# Fitting a nanobody to an acyl carrier protein

A protein surface that mixes acidic and nonpolar side chains poses two problems at once. Carboxylates are costly to pull out of water unless they find polar partners, while nonpolar patches call for a close match in shape. Here a nanobody (VHH) faces such a surface on its target, an acyl carrier protein from Actinomycetes. All structures and outcomes below are computed by a model, not measured at the bench.

Target sequence: MITVETVCTLIAKKLGKKAADLTLDADTAFDSVGLSSLQIADIVYTIEDDAEVELDPSQAASVKTVGDLVNLIETTRAAGATT

Starting nanobody: EVQLVESGGGVVQPGGSLRLSCAASGFTFSDKRMYWYRQAAGIERELIASIFRSGNAKYVDSVKGRFTISRDNSENTMYLQMNSLRAEDTGLYYCARPAFPSAFRGLLGPDGGYYWGQGTLVTVSS

Structure prediction before any mutation:
Amino acid sequence: MITVETVCTLIAKKLGKKAADLTLDADTAFDSVGLSSLQIADIVYTIEDDAEVELDPSQAASVKTVGDLVNLIETTRAAGATT
Amino acid sequence: EVQLVESGGGVVQPGGSLRLSCAASGFTFSDKRMYWYRQAAGIERELIASIFRSGNAKYVDSVKGRFTISRDNSENTMYLQMNSLRAEDTGLYYCARPAFPSAFRGLLGPDGGYYWGQGTLVTVSS
Repeated sequence: MITVETVCTLIAKKLGKKAADLTLDADTAFDSVGLSSLQIADIVYTIEDDAEVELDPSQAASVKTVGDLVNLIETTRAAGATT
Repeated sequence: EVQLVESGGGVVQPGGSLRLSCAASGFTFSDKRMYWYRQAAGIERELIASIFRSGNAKYVDSVKGRFTISRDNSENTMYLQMNSLRAEDTGLYYCARPAFPSAFRGLLGPDGGYYWGQGTLVTVSS
């Protein structure tokens, strides 16, 4: 199960000491916290493995915040579960 | 570095069975999801099965109930058991490990963002 807390923990891990000065929550935008594109890719890779989902690129392109990502994960998992 | 080596392909009659193997090296196999793809002549590679690090598997409809993907993390090997083979299953079978998330697939082309094996040929003919 992937939650807002799960994603924020992964962000904090990538940021290291920089995370101490940030409040990370569902409204956090990935491009506002100093993550590189490679760090974002690593986070998403980890989440796909942990949630056992394969996110659709066209839907993923519209994700801006932590909450957006959690919603996409849940929607993708639910669609796989009904089929 | 990262190496994936398929084996077990061959010629088999319709209704027959084959078991493919994918030997992996150069990465922590137990941490990574793995895929089987196949490619018939003149067609793009098609995903047929995936297996997550937990061992949970997903299949495309055309192979459900006939193919079984599995993994042995102690041997760094993934398997594809293929039963009830049909002429349409003929093709080159590849194992693959994604290097990038599915969310970013397509940014590097249809085959980009993966490590690929060389493929093993399966021919189903009478």

Residues are numbered sequentially along each chain, not by an antibody scheme. Every substitution is in the nanobody, whose binding loops are CDR1, CDR2 and CDR3, and each mutant is made from and compared with the best design so far.

## 1. What does Ala103→Phe do in CDR3?

It is predicted to impair binding. Ala103 rests against the target's Leu55 and makes backbone hydrogen bonds with Leu55 and Glu48. The mutant cannot be placed reliably, so it is only an inference that a rigid aromatic ring suits this close approach poorly. Alanine stays.

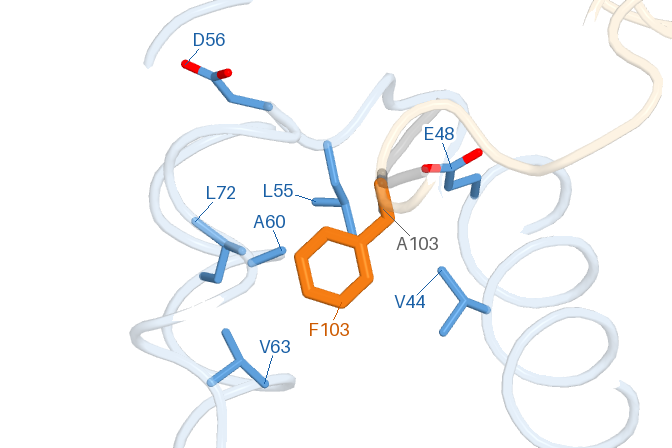
Ala103→Phe, with the old side chain in gray, the new one in orange and target residues, including Val44, Glu48 and Leu55, in blue. Throughout, dashed lines are the polar contacts of just the one model drawn; some don't hold up in repeat predictions, and the text doesn't count them.

## 2. How does Phe104→Met fare in CDR3?

The substitution is predicted to be neutral. Phe104 lies against the target's Ala41, on a helix. Methionine might supply similar nonpolar surface, but the mutant's binding geometry is uncertain. The starting design remains the best so far.

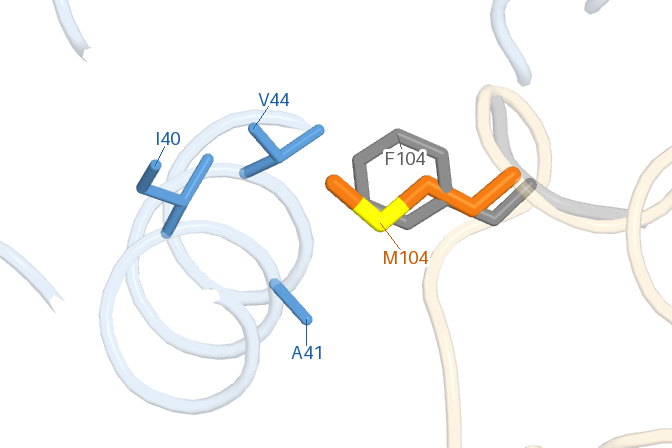
Phe104→Met with the target's Ile40, Ala41 and Val44.

## 3. What follows from Pro101→Leu in CDR3?

The mutant underperforms in silico. Pro101 nestles against Ala41, Val44 and Tyr45 on one face of a target helix, whereas the leucine mutant has no dependable placement. Proline's compact ring may both fit that face and hold the loop in shape. It is retained.

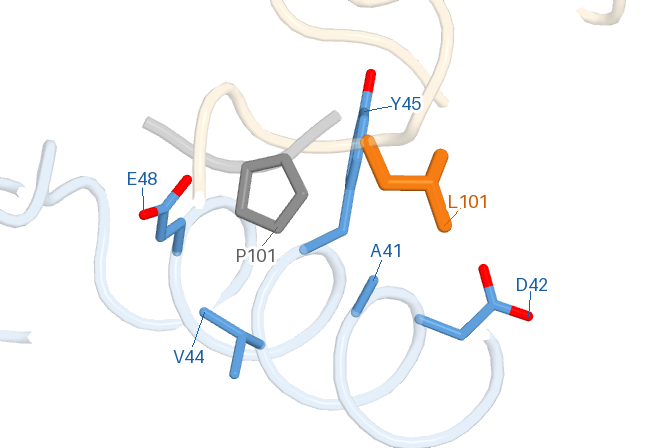
Pro101→Leu laid onto the earlier design's pose, with the target's Ala41, Val44 and Tyr45.

## 4. What is the effect of Phe52→Asn in CDR2?

The modelled interaction gets weaker. The nanobody's Phe52 leans on the target's Glu52, a reminder that even a charged residue offers carbon atoms for packing. The small, polar asparagine probably covers less of that surface, although its contacts cannot be assigned with confidence. Phenylalanine stays.

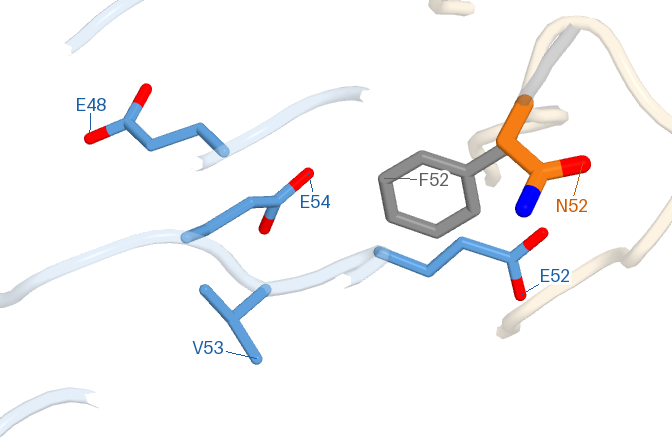
Phe52→Asn overlaid on the earlier design's pose, with the target's Glu52, Val53 and Glu54.

## 5. How does the design respond to Phe100→Leu in CDR3?

It becomes more likely to bind, by the model. Phe100 has no consistent contact with the target, and leucine only grazes the target's Tyr45. These contacts do not explain the gain, though a smaller side chain might help the loop settle. Leu100 is carried forward.

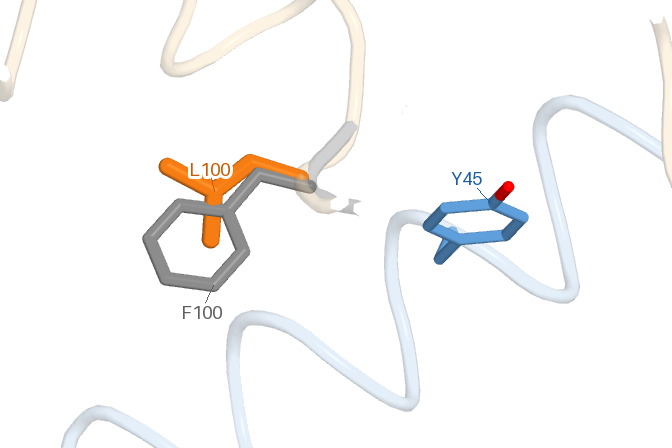
Phe100→Leu with the target's Tyr45.

## 6. What does Pro101→Val do in CDR3?

It is predicted to be strongly deleterious. Proline's fit against the target's Ala41, Val44 and Tyr45 gives way to a complex of uncertain arrangement. Valine is close to proline in size and, like leucine, nonpolar, which suggests that the ring's shape or its restraint on the backbone is what matters. Pro101 stays.

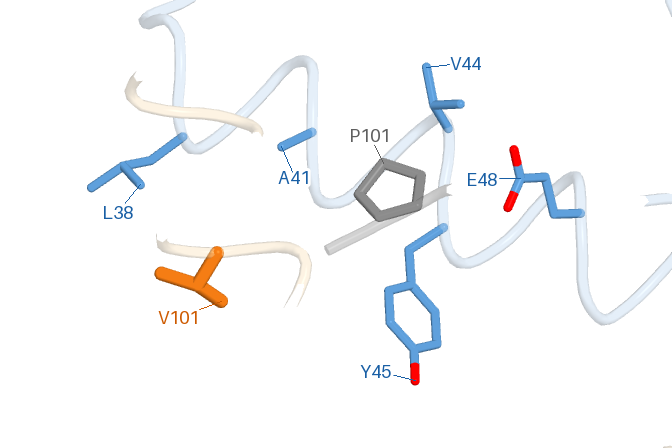
Pro101→Val laid onto the earlier design's pose, with the target's Ala41, Val44 and Tyr45.

## 7. How does Arg105→Lys fare in CDR3?

The mutant outperforms the best design so far in silico. Both side chains are positively charged, and both merely brush Pro57 of the target, so the contacts leave the improvement unexplained. Lys105 is kept alongside Leu100.

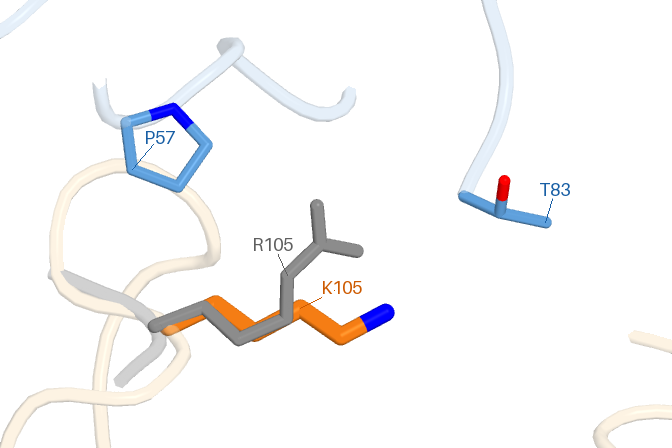
Arg105→Lys with the target's Pro57 and Thr83.

## 8. What comes of Asp31→Arg in CDR1?

This charge reversal is predicted to improve binding. Aspartate makes only glancing contact with the target's Asp49, and arginine is similarly peripheral to Asp49 and Asp50. Charges act at a distance, so the likely benefit is that repulsion becomes attraction.

Elsewhere, the nanobody's Ser54 gains a backbone hydrogen bond to the target's Glu52. The target's Tyr45 gains a hydrogen bond with Arg97 of the nanobody but loses its packing against Pro98. Arg31 is carried forward.

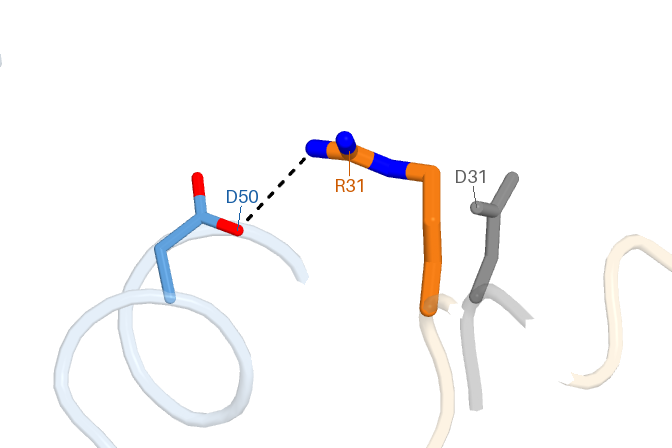
Asp31→Arg with the target's Asp50.

## 9. What is the effect of Arg97→Trp in CDR3?

The mutant is less likely to bind, by the model. Tryptophan keeps a hydrogen bond to the target's Tyr45, but the nanobody's CDR1 contacts shift: Arg33 replaces Lys32 against Tyr45 and loses its backbone hydrogen bond to the target's Asp49. That rearrangement, or the loss of positive charge near an acidic surface, may be the cost. Arg97 stays.

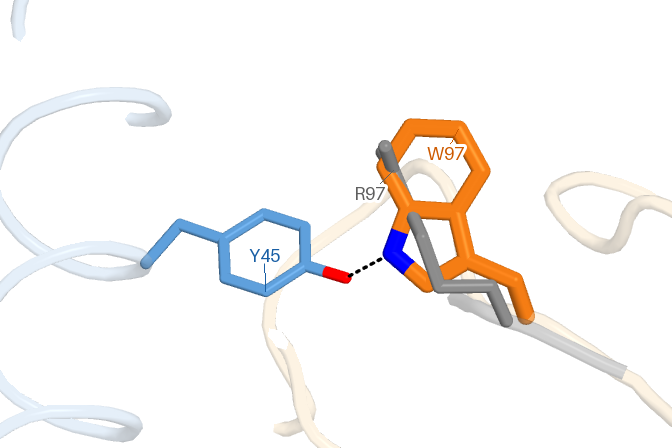
Arg97→Trp with the target's Tyr45.

## 10. What follows from Ser102→Asp in CDR3?

The modelled interaction gets much weaker. Ser102 makes a backbone hydrogen bond to the target's Glu48 and sits against its Glu54. No trustworthy arrangement emerges for the mutant, but a carboxylate so near two glutamates would plausibly be repelled. Serine is retained.

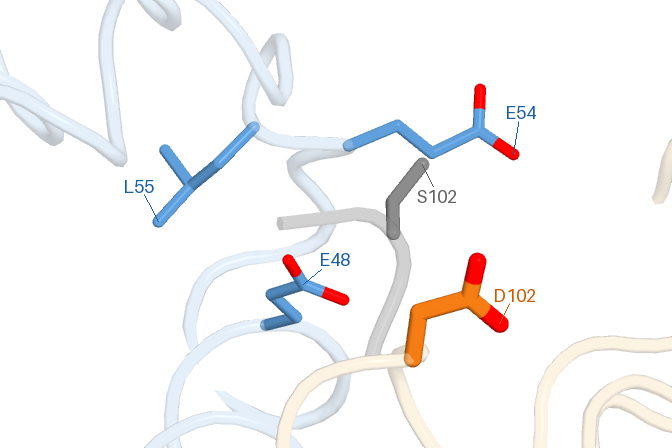
Ser102→Asp overlaid on the earlier design's pose, with the target's Glu48, Glu54 and Leu55.

## 11. How does Ala103→Trp fare in CDR3?

It is predicted to impair binding severely. Alanine lets the loop come close enough for backbone hydrogen bonds with the target's Glu48 and Leu55, while with tryptophan the model is unsure where the nanobody sits. As with phenylalanine, a broad, rigid ring may be hard to accommodate. The substitution is not kept.

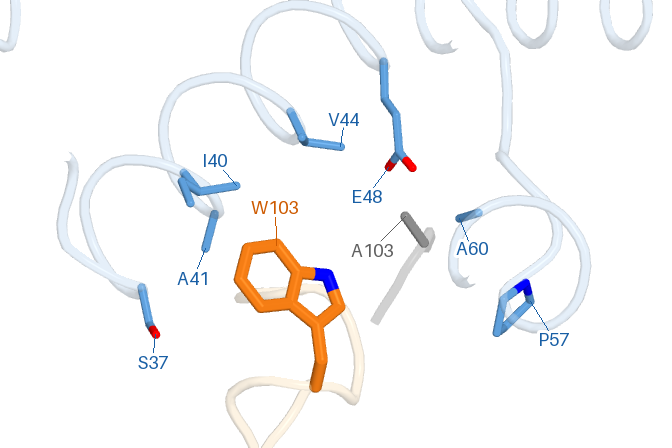
Ala103→Trp laid onto the earlier design's pose, with the target's Val44, Glu48, Pro57 and Ala60.

## 12. What does Ala103→Leu do in CDR3?

It is predicted to be beneficial. Leucine preserves the backbone hydrogen bonds with the target's Glu48 and Leu55, and extends the packing from Leu55 alone to Val44 and Ala60. The nanobody's neighbouring Phe104 also gains contact with Val44 and Ala60.

Leucine seems to fill a nonpolar hollow that alanine leaves partly empty, with a shape that adapts more readily than an aromatic ring. Leu103 joins the best design so far.

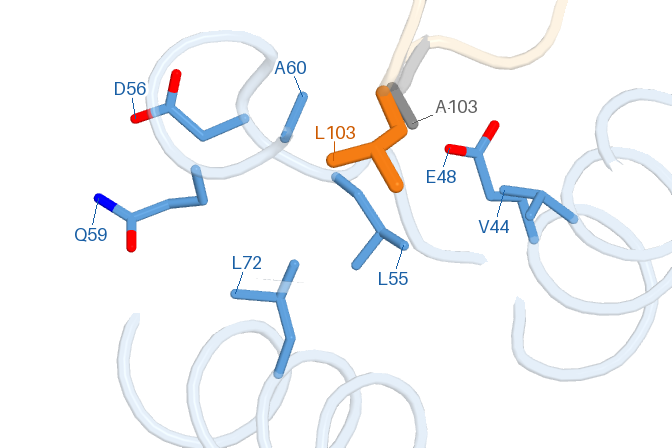
Ala103→Leu with the target's Val44, Glu48, Leu55 and Ala60.

## 13. How does the design respond to Leu103→Phe in CDR3?

It underperforms by a wide margin in silico. Phenylalanine keeps leucine's packing partners and backbone hydrogen bonds, and also reaches the target's Asp56, Gln59, Val63 and Leu72. Meanwhile the nanobody's Phe104 loses touch with the target's Ala60.

Touching more residues need not mean fitting better. The added contacts may reflect crowding, in keeping with the earlier aromatic mutants at this position. Leu103 stays.

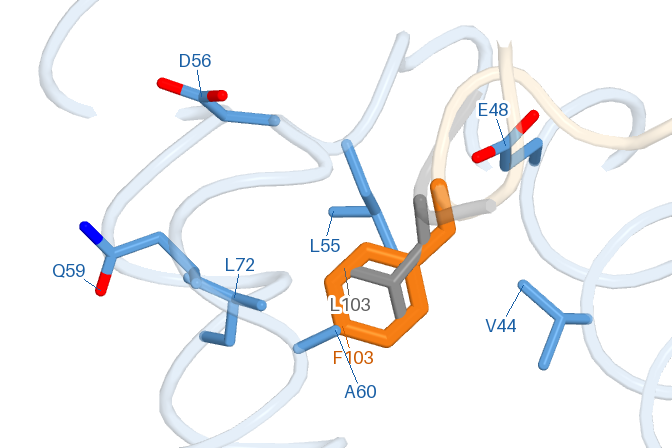
Leu103→Phe with the target's Val44, Leu55, Asp56, Gln59, Ala60 and Leu72.

## 14. What comes of Arg97→Ile in CDR3?

The mutant is far less likely to bind, by the model. Arginine's hydrogen bond to the target's Tyr45 disappears, and isoleucine finds no lasting contact with the target. The nanobody's Arg33 and Ser54 lose their backbone hydrogen bonds to the target's Asp49 and Glu52 respectively, and its Phe52 parts from the target's Glu54.

New packing elsewhere on the target's Tyr45 and Glu52 apparently does not compensate. Tryptophan gives up the charge but keeps the hydrogen bond, whereas isoleucine gives up both, which may explain the larger penalty. Arg97 is retained.

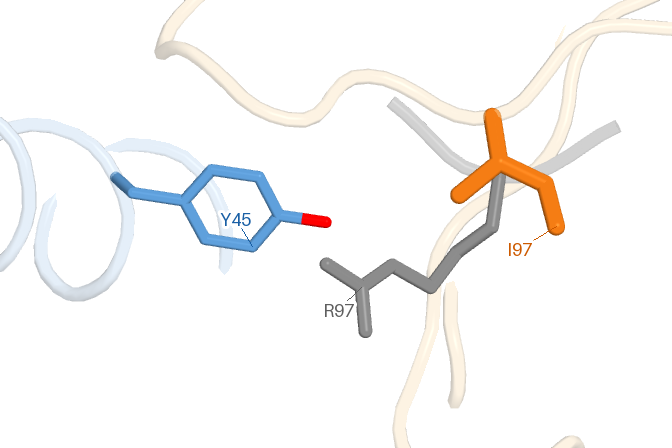
Arg97→Ile with the target's Tyr45.

## 15. What is the effect of Arg53→Asn in CDR2?

The modelled interaction is essentially unchanged. Arg53 forms a salt bridge with the target's Asp50 and lies against Glu52, while asparagine only skims Asp49 and Glu52. The nanobody's Leu103 picks up a contact with the target's Val63. That may offset the loss, or the salt bridge may be worth little in competition with water. With no gain, Arg53 stays.

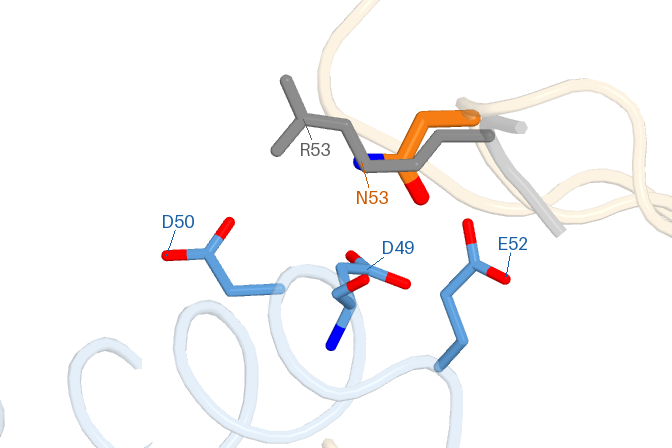
Arg53→Asn with the target's Asp49, Asp50 and Glu52.

## 16. How does Arg33→Asn fare in CDR1?

It is predicted to be highly deleterious. Arg33 forms salt bridges with the target's Glu48 and Asp49, plus a backbone hydrogen bond to Asp49. The mutant's position on the target is uncertain, but a short, neutral amide presumably lacks the reach and charge to engage both carboxylates. Arg33 is kept.

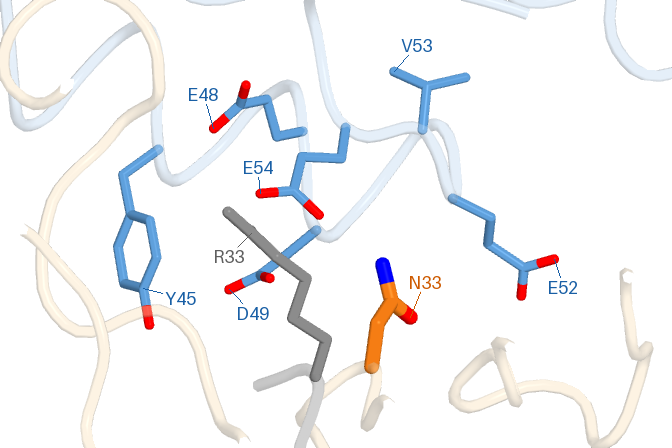
Arg33→Asn with the target's Tyr45, Glu48 and Asp49.

## What does this target want from a binder?

The best design overall is mutant 12, which carries Asp31→Arg, Phe100→Leu, Ala103→Leu and Arg105→Lys. It is predicted to bind far better than the starting nanobody, and its interface is modelled with confidence.

Final nanobody: EVQLVESGGGVVQPGGSLRLSCAASGFTFSRKRMYWYRQAAGIERELIASIFRSGNAKYVDSVKGRFTISRDNSENTMYLQMNSLRAEDTGLYYCARPALPSLFKGLLGPDGGYYWGQGTLVTVSS

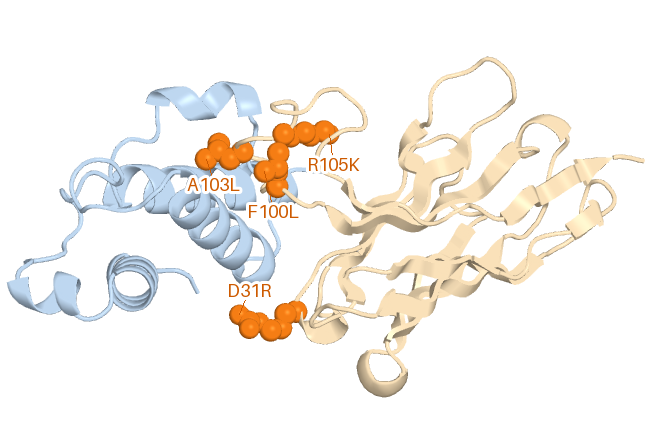
The whole final complex, with the target in pale blue, the nanobody in pale orange and the side chains that differ from the start as orange spheres.

For the target's nonpolar surface, the predictions favor a closely fitted CDR3. Pro101 covers the target's Ala41, Val44 and Tyr45. Leu103 meets its Val44, Leu55 and Ala60, secured by backbone hydrogen bonds to Glu48 and Leu55. Phe104 adds nonpolar packing, though methionine does about as well there in the starting design.

For the acidic residues, the predictions favor positive charge and hydrogen bonding, notably from the nanobody's Arg33 to the target's Glu48 and Asp49, with Arg31 nearby. The nanobody's Phe52 covers the target loop from Glu52 to Glu54, while Tyr35, Ser54, Asn56 and Lys58 give those glutamates polar partners, a role not tested by substitution. Arginine is also preferred at nanobody position 97, where it bonds to the target's Tyr45, whereas the salt bridge from Arg53 appears dispensable. Leu100 and Lys105 are favored for reasons the contacts do not reveal.

The predictions argue against aromatic rings at nanobody position 103, aspartate at 31 or 102, an open aliphatic chain in place of Pro101, a small polar residue at 52, and the loss of Arg33 or Arg97.